# Shaping a nanobody against an ArnR1-like winged helix domain

The target is an ArnR1-like winged helix-turn-helix domain-containing protein from Geoglobus acetivorans: MKKRSELEIMISILEIARDEVLKTRIVYGSNLNFKIATRYIDRLSEMELIMKYRKEGKTYYKTTEKGLKFIRKYKEMF

The starting binder is a nanobody, numbered sequentially like the target: QVQLVESGGGLVQAGGSLRLSCAASGRIDRILAMGWFRQAPGKERDIVAAINADDGSTYYADSVKGRFTISRDNAKNTVYLQMNSLKPEDTAVYYCNALFYDRDEGDVYNSWGQGTQVTVSS

Backbone model:
């Protein structure tokens, strides 16, 4: 079973968060543990590819327009 | 900005080989992936091969799989395309492409080379 690259993991997270999601959906959907997923989400947020916001007492994540652009550019190559 | 310089194109007989090189230079914050595209007359520019910068995993279009090999010099931001068993259908302008994260703009960009002609004669 082949280990995923960092780029593949970043794309997986952005795909999951195309629609607004909680962090638990990202952790489960990306097949990561909580600590690793948090590190990737923080990195993606620093790159402005995913946004974080509060709604009804919960923290939500959603892929930005830059994040959607990143997915498209990746798929043009892979 | 970021510049890509291709080399190695030319005229070759069918069944022959060529090796393309592409070096990245300029303002580079982070390379995520590099690859080769090609465009034949009257056609869209299509992916040929790509390589992931962090683990070296590769992708090949079906039409070149088994004949072309992409590789990367991890230290130099340089990518190579070894093209074997060339066919007239491989005739095209070959473009190097790099996917970068630009920290100053906070965005992901492509840079394209100017292209190198590969012509495969019967």
């Amino acid at each position: 079973m082949k280990k995923r690259s960092e780029l593949e993991i970043m794309i997986s997270i952005l795909e999951i968060a195309r629609d607004e999601v909680l962090k638990t959906r990202i952790v489960y959907g990306s097949n990561l543990n909580f600590k690793i997923a948090t590190r990737y989400i923080d990195r993606l947020s620093e790159m402005e590819l995913i946004m974080k916001y509060r709604k009804e007492g919960k923290t939500y994540y959603k892929t930005t327009e830059k994040g959607l652009k990143f997915i498209r550019k990746y798929k043009e190559m892979f | 900005q970021v510049q890509l310089v291709e080399s190695g194109g030319g005229l070759v007989q069918a069944g022959g080989s060529l090796r393309l090189s592409c070096a990245a230079s300029g303002r580079i914050d982070r390379i995520l992936a590099m690859g080769w595209f090609r465009q034949a007359p009257g056609k869209e520019r299509d992916i040929v091969a790509a390589i992931n910068a962090d683990d070296g995993s590769t992708y090949y279009a079906d039409s070149v799989k088994g004949r072309f090999t992409i590789s990367r010099d991890n230290a130099k931001n340089t990518v190579y395309l070894q093209m074997n068993s060339l066919k007239p259908e491989d005739t095209a302008v070959y473009y190097c492409n790099a996917l970068f994260y630009d920290r100053d703009e906070g965005d992901v960009y492509n840079s394209w080379g100017q292209g190198t002609q590969v012509t495969v004669s019967s």

All structures and binding changes here are computed predictions, not measurements.

## D54L

Does D54L disrupt the binder's association with the target?

Prediction: Yes, association is disrupted, and the mutant's placement becomes uncertain. Asp54, in the binder's CDR2 loop, touches target Glu6 and hydrogen-bonds to its backbone. Leucine removes a clash of negative charges but cannot make that bond, which probably matters more.

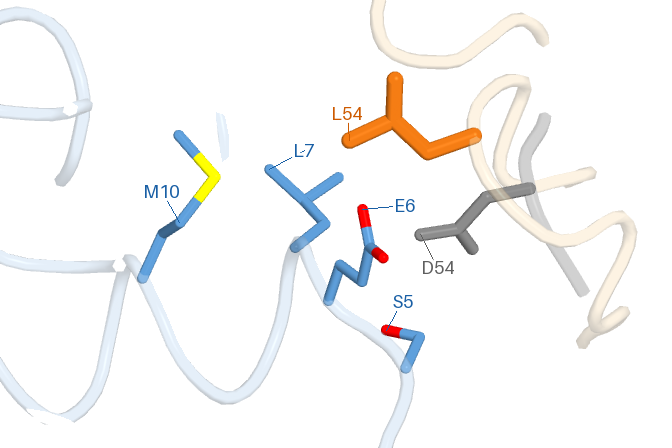
D54L near target Ser5, Glu6, Leu7 and Met10, with the old side chain gray, the new one orange and target residues blue. These views use one predicted model apiece and draw its polar contacts as dashes; the text follows the consensus of the predictions, so the two can differ.

## D107V

If D107V were made, would binding suffer?

Prediction: Yes, binding would suffer, with no reliable docking position. Asp107 in CDR3 lies against target Lys66 and forms a salt bridge with Lys69. Uncharged valine likely makes a poor partner for these lysines.

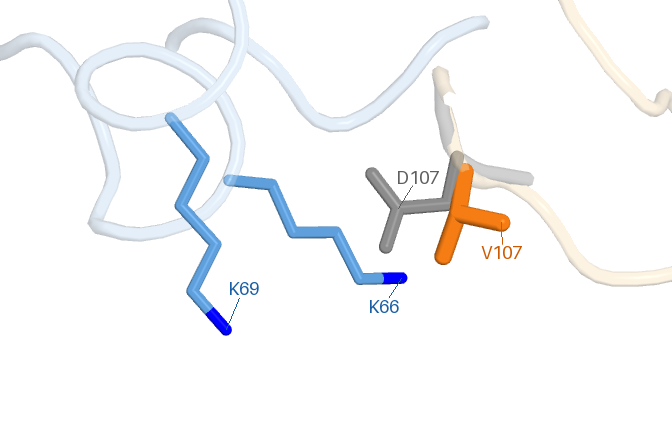
D107V beside target Lys66 and Lys69.

## I51W+V108Y

In the model, does I51W+V108Y tighten or loosen the complex?

Prediction: It loosens the complex and leaves its geometry in doubt. Ile51 in CDR2 only grazes target Phe78, while Val108 in CDR3 nestles against target Leu49 and Phe70. Either new ring might be too bulky, but their effects cannot be separated.

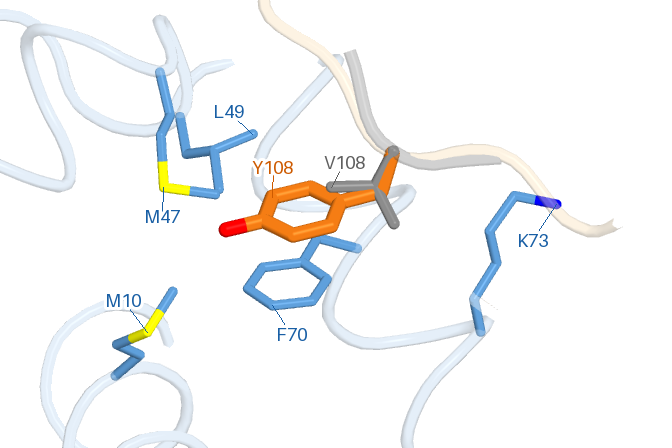
V108Y, overlaid on the earlier pose, with target Met10, Met47, Leu49, Phe70 and Lys73.

## D55G

Is binding increased, decreased or unchanged by D55G?

Prediction: Decreased, with no dependable arrangement of the complex. Asp55 in CDR2 rests on target Ser5, close to the like-charged Glu8. Glycine removes the repulsion, but losing the side chain and making the loop more flexible may cost more.

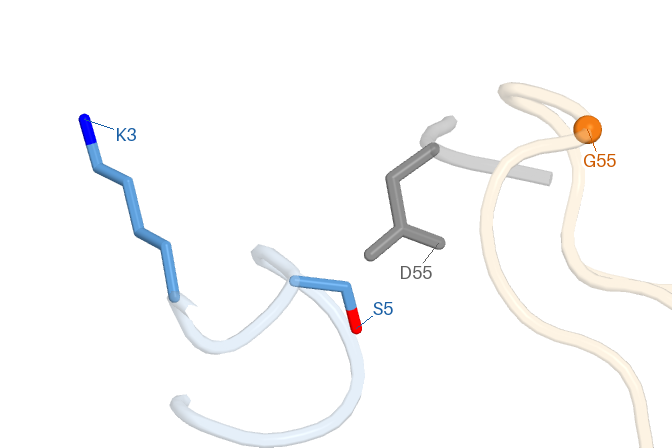
D55G, overlaid on the earlier pose, near target Lys3 and Ser5.

## I51Y

Claim: I51Y binds better than the best design so far. Agree or disagree?

Prediction: Disagree; it binds worse, and where it sits is unclear. The binder's Ile51 hardly meets the target, so contacts do not explain this. Both aromatic replacements appear in weaker mutants, perhaps because a ring disturbs the support beneath CDR2.

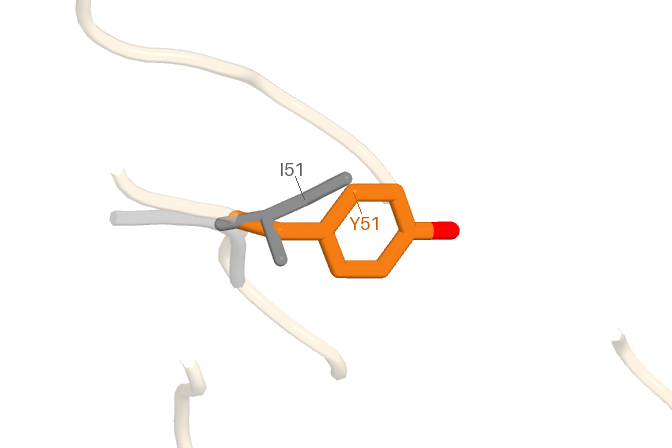
I51Y, with no target residue close enough to draw.

## N52I

Does N52I disrupt association with the target?

Prediction: Yes, it does, and no convincing binding mode emerges. Asn52 in CDR2 hydrogen-bonds to target Ser5 and touches Leu7. Isoleucine could suit the leucine, but it offers the serine no polar partner, a plausible reason for the loss.

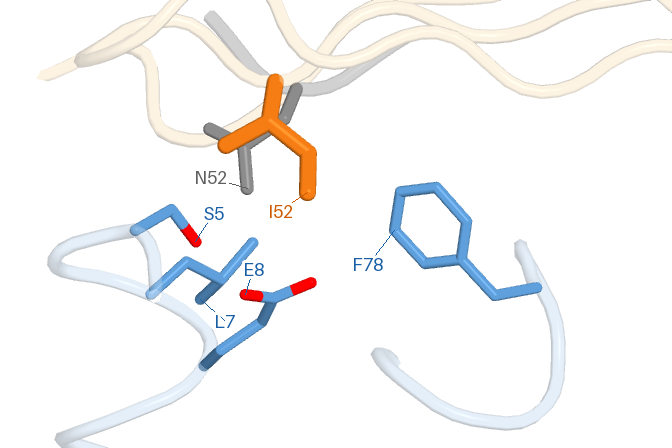
N52I among target Ser5, Leu7, Glu8 and Phe78.

## D55N

If D55N were made, would binding suffer?

Prediction: No, binding would actually improve. The binder's Asn55 keeps the contact with target Ser5, sheds the charge near Glu8 and adds a hydrogen bond to the Lys3 backbone. Binder Asn52 also settles against Ser5, although binder Glu105 loses its backbone bond to target Lys66.

Unlike glycine, asparagine removes the charge while keeping a polar side chain of similar size, which probably explains the difference. D55N is carried forward as the best design so far.

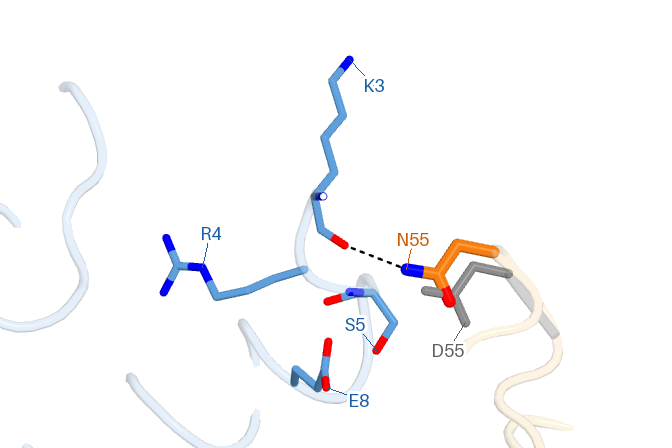
D55N beside target Lys3, Arg4, Ser5 and Glu8.

## N52F

In the model, does N52F tighten or loosen the complex?

Prediction: It loosens the complex. The binder's Phe52 touches target Ser5, Leu7, Glu8 and Phe78, but the hydrogen bond to Ser5 is gone. Binder Leu99 gains contact with target Tyr74, while binder Ile47 and Ala50 lose target Met77, and binder Tyr59 loses target Phe78. As with isoleucine, a hydrophobic side chain seems unable to replace the polar link, and this ring may also push its neighbors away.

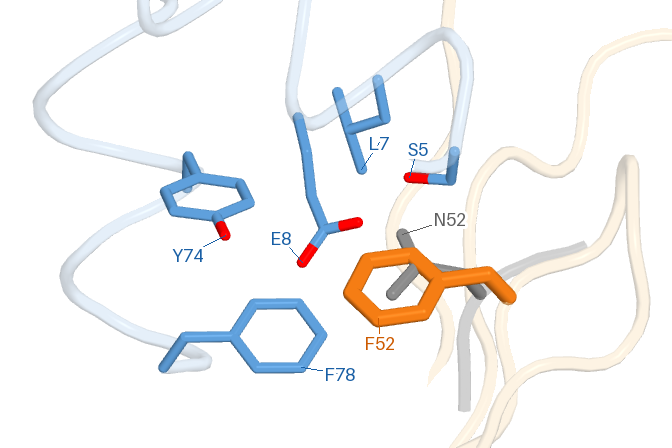
N52F among target Ser5, Leu7, Glu8, Tyr74 and Phe78.

## V108L

Is binding increased, decreased or unchanged by V108L?

Prediction: Decreased. In the best design so far, Val108 touches target Phe70 and Lys73, and leucine does the same. However, the neighboring binder Asp107 loses its packing against target Lys69. The longer side chain may nudge CDR3 out of place without reaching anything new.

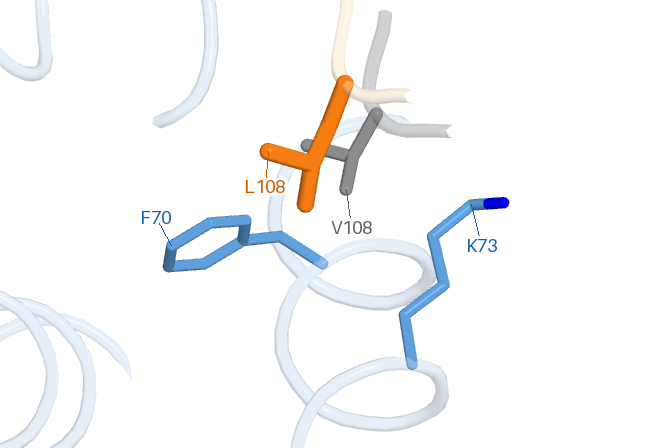
V108L against target Phe70 and Lys73.

## A33P+D54S

Claim: A33P+D54S binds better than the best design so far. Agree or disagree?

Prediction: Disagree; it binds far worse, and its position cannot be trusted. Ala33 in CDR1 lies against target Met77 and Phe78, while binder Asp54 touches target Ser5 and bonds to the Glu6 backbone. Proline may strain the binder's backbone, and serine may be too short for that bond. Either or both could be responsible.

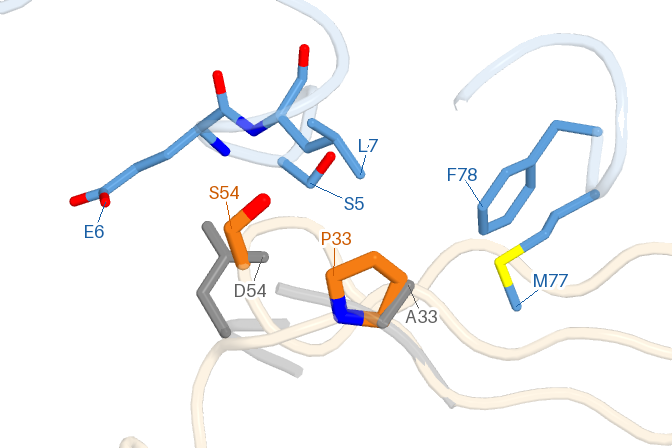
A33P+D54S, overlaid on the earlier pose, with target Ser5, Glu6, Leu7, Met77 and Phe78.

## A33L

Does A33L disrupt association with the target?

Prediction: Yes, severely, and the model finds no credible fit. Target Met77 and Phe78 are hydrophobic, so leucine matches their chemistry. Yet the binder's small alanine already reaches both, suggesting that there is little room for more.

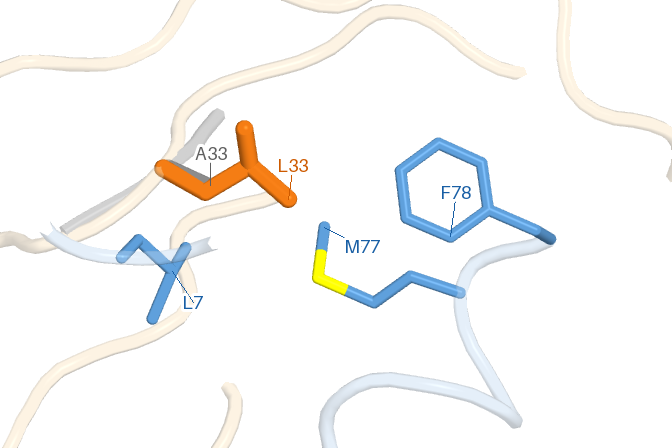
A33L facing target Leu7, Met77 and Phe78.

## N52L+L99F

If N52L+L99F were made, would binding suffer?

Prediction: Yes, it would suffer badly, with the docking left unresolved. Leucine at binder position 52 gives up the hydrogen bond to target Ser5, as the other replacements there do. Leu99 in CDR3 sits against target Lys73 and Met77, where phenylalanine might be crowded. Neither change can be blamed alone.

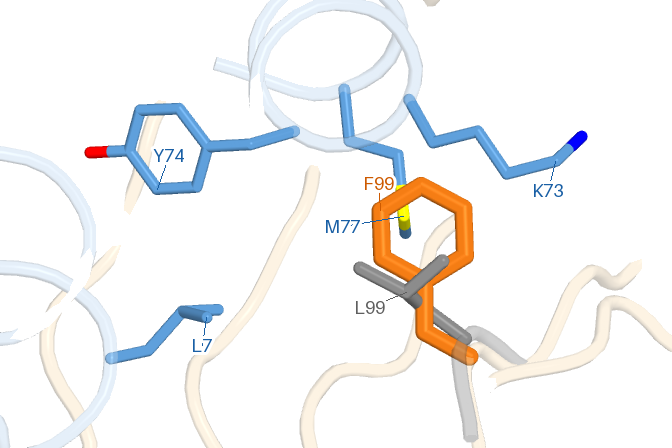
L99F, overlaid on the earlier pose, with target Leu7, Lys73, Tyr74 and Met77.

## N110S

In the model, does N110S tighten or loosen the complex?

Prediction: It loosens the complex, whose arrangement becomes doubtful. Asn110 in CDR3 hydrogen-bonds to target Lys73. Serine is also polar, but it is shorter and may not reach the lysine.

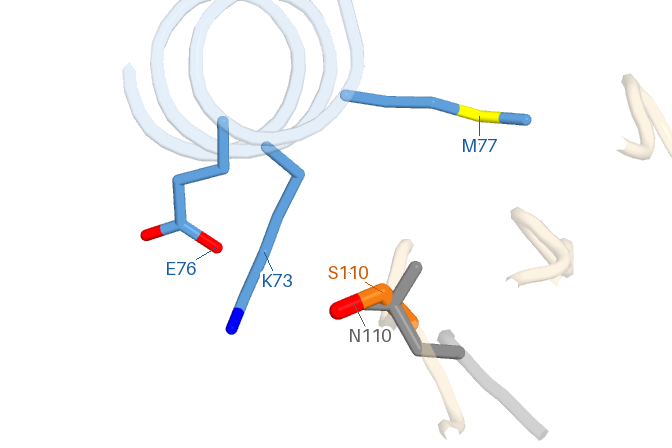
N110S near target Lys73, Glu76 and Met77.

## L32F+Y101W

Is binding increased, decreased or unchanged by L32F+Y101W?

Prediction: Increased. In CDR1, Phe32 keeps leucine's contacts with target Leu7 and Phe70 and extends to Met10 and Met47. In CDR3, Trp101 stays against target Met47 but loses tyrosine's hydrogen bond to its backbone. Elsewhere, binder Asn97 meets target Met77 and binder Asn110 moves against target Lys73, while binder Ala33 and Asn52 lose some packing.

Larger rings plausibly cover this hydrophobic patch better, though the credit belongs to the pair. Both changes join D55N in the best design so far.

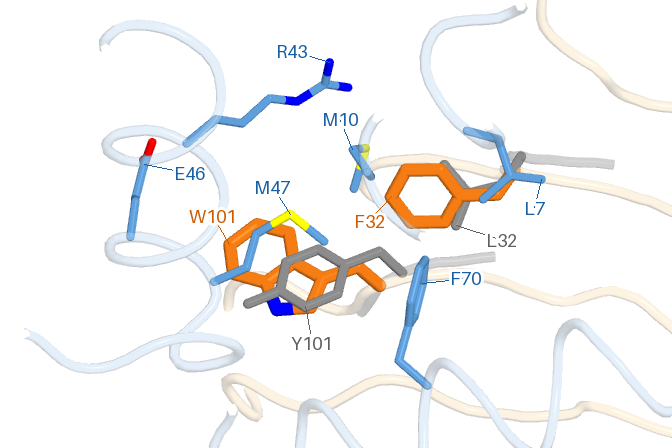
L32F+Y101W with target Leu7, Met10, Arg43, Glu46, Met47 and Phe70.

## R30G

Claim: R30G binds better than the best design so far. Agree or disagree?

Prediction: Disagree; it is about equal. Arg30 in CDR1 forms a salt bridge with target Glu6 but also sits near the positive Arg43. Glycine makes no lasting contact, so the lost attraction and lost repulsion may cancel. Binder Ala33 and Asn52 regain packing as Asn97 and Asn110 lose it. Arg30 stays.

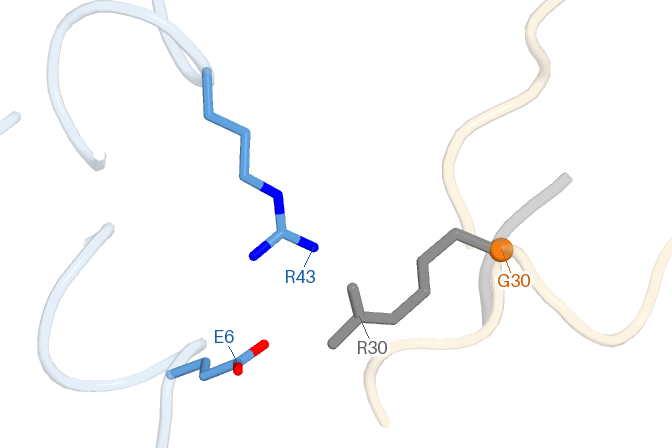
R30G near target Glu6 and Arg43.

## Y109D

Does Y109D disrupt association with the target?

Prediction: No, association is promoted. Position 109 in CDR3 only brushes target Lys73, whether as tyrosine or aspartate, so direct contacts explain little. Binder Asp107 now lies against target Lys66 and Lys69, and binder Ala33 regains target Met77. Meanwhile, binder Phe32, Asn97 and Asn110 lose packing against target Met47, Met77 and Lys73, respectively.

An added negative charge may suit this lysine-rich helix from a distance, or help the loop settle. Y109D is carried forward.

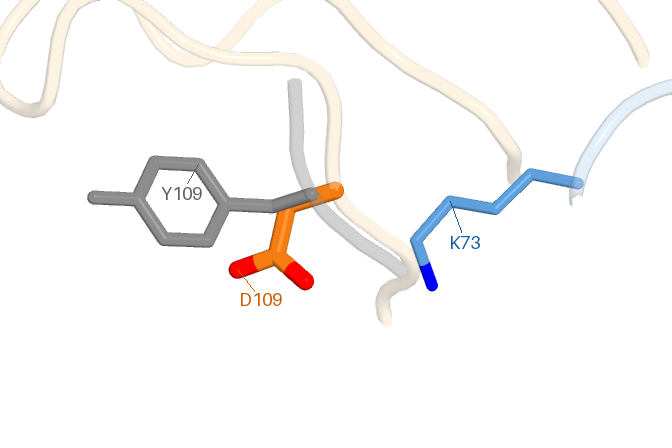
Y109D near target Lys73.

## V108L alongside Asp109

If V108L were made in the current best design, would binding suffer?

Prediction: Yes, greatly. Here the binder's Val108 touches target Phe70, and its backbone hydrogen-bonds to target Lys69. Leucine keeps Phe70 and reaches Lys73, but that bond disappears. Both leucine mutants thus weaken the loop's hold on Lys69, suggesting that compact valine helps position CDR3.

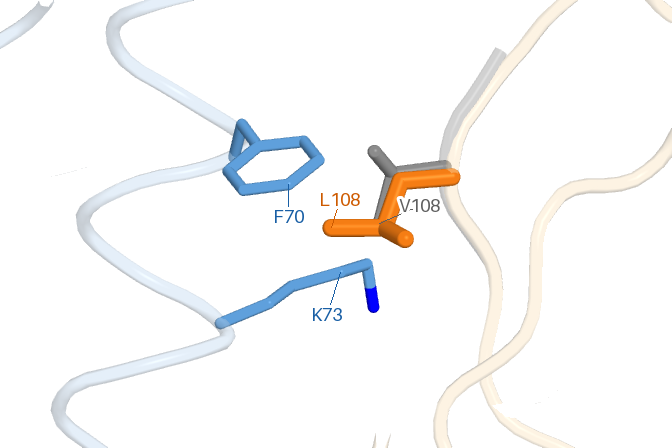
V108L beside target Phe70 and Lys73.

## What does this target want from a binder?

The best design overall carries L32F+D55N+Y101W+Y109D: QVQLVESGGGLVQAGGSLRLSCAASGRIDRIFAMGWFRQAPGKERDIVAAINADNGSTYYADSVKGRFTISRDNAKNTVYLQMNSLKPEDTAVYYCNALFWDRDEGDVDNSWGQGTQVTVSS

It is predicted to bind far better than the starting nanobody, with moderate confidence in the modelled interface.

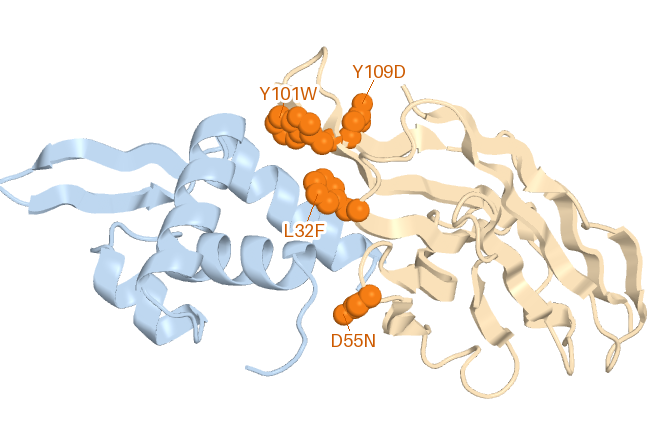
The final complex, with the target pale blue, the binder pale orange and the changed side chains as orange spheres.

The predictions favor hydrophobic coverage matched to the available room. Binder Phe32 and Trp101, tested only together, cover target Leu7, Met10, Met47 and Phe70. Target Met77 and Phe78 are cradled by binder Ala33, Ala50 and Leu99, with the untested framework residues Phe37, Ile47 and Tyr59. Position 33 appears to need a small side chain, and position 108 a compact valine against target Phe70.

Near target Ser5 and Glu6, the predictions favor polar side chains: binder Asn52 and Asp54 for hydrogen bonds, and neutral Asn55 to avoid repelling target Glu8. Along target Lys66, Lys69 and Lys73, they favor binder Asp107 for its salt bridge, Asn110 for its hydrogen bond and Asp109 nearby.

They argue against hydrophobic replacements at binder positions 52, 54 and 107, shorter side chains at 55 and 110, and added bulk at 33, 51 and 108.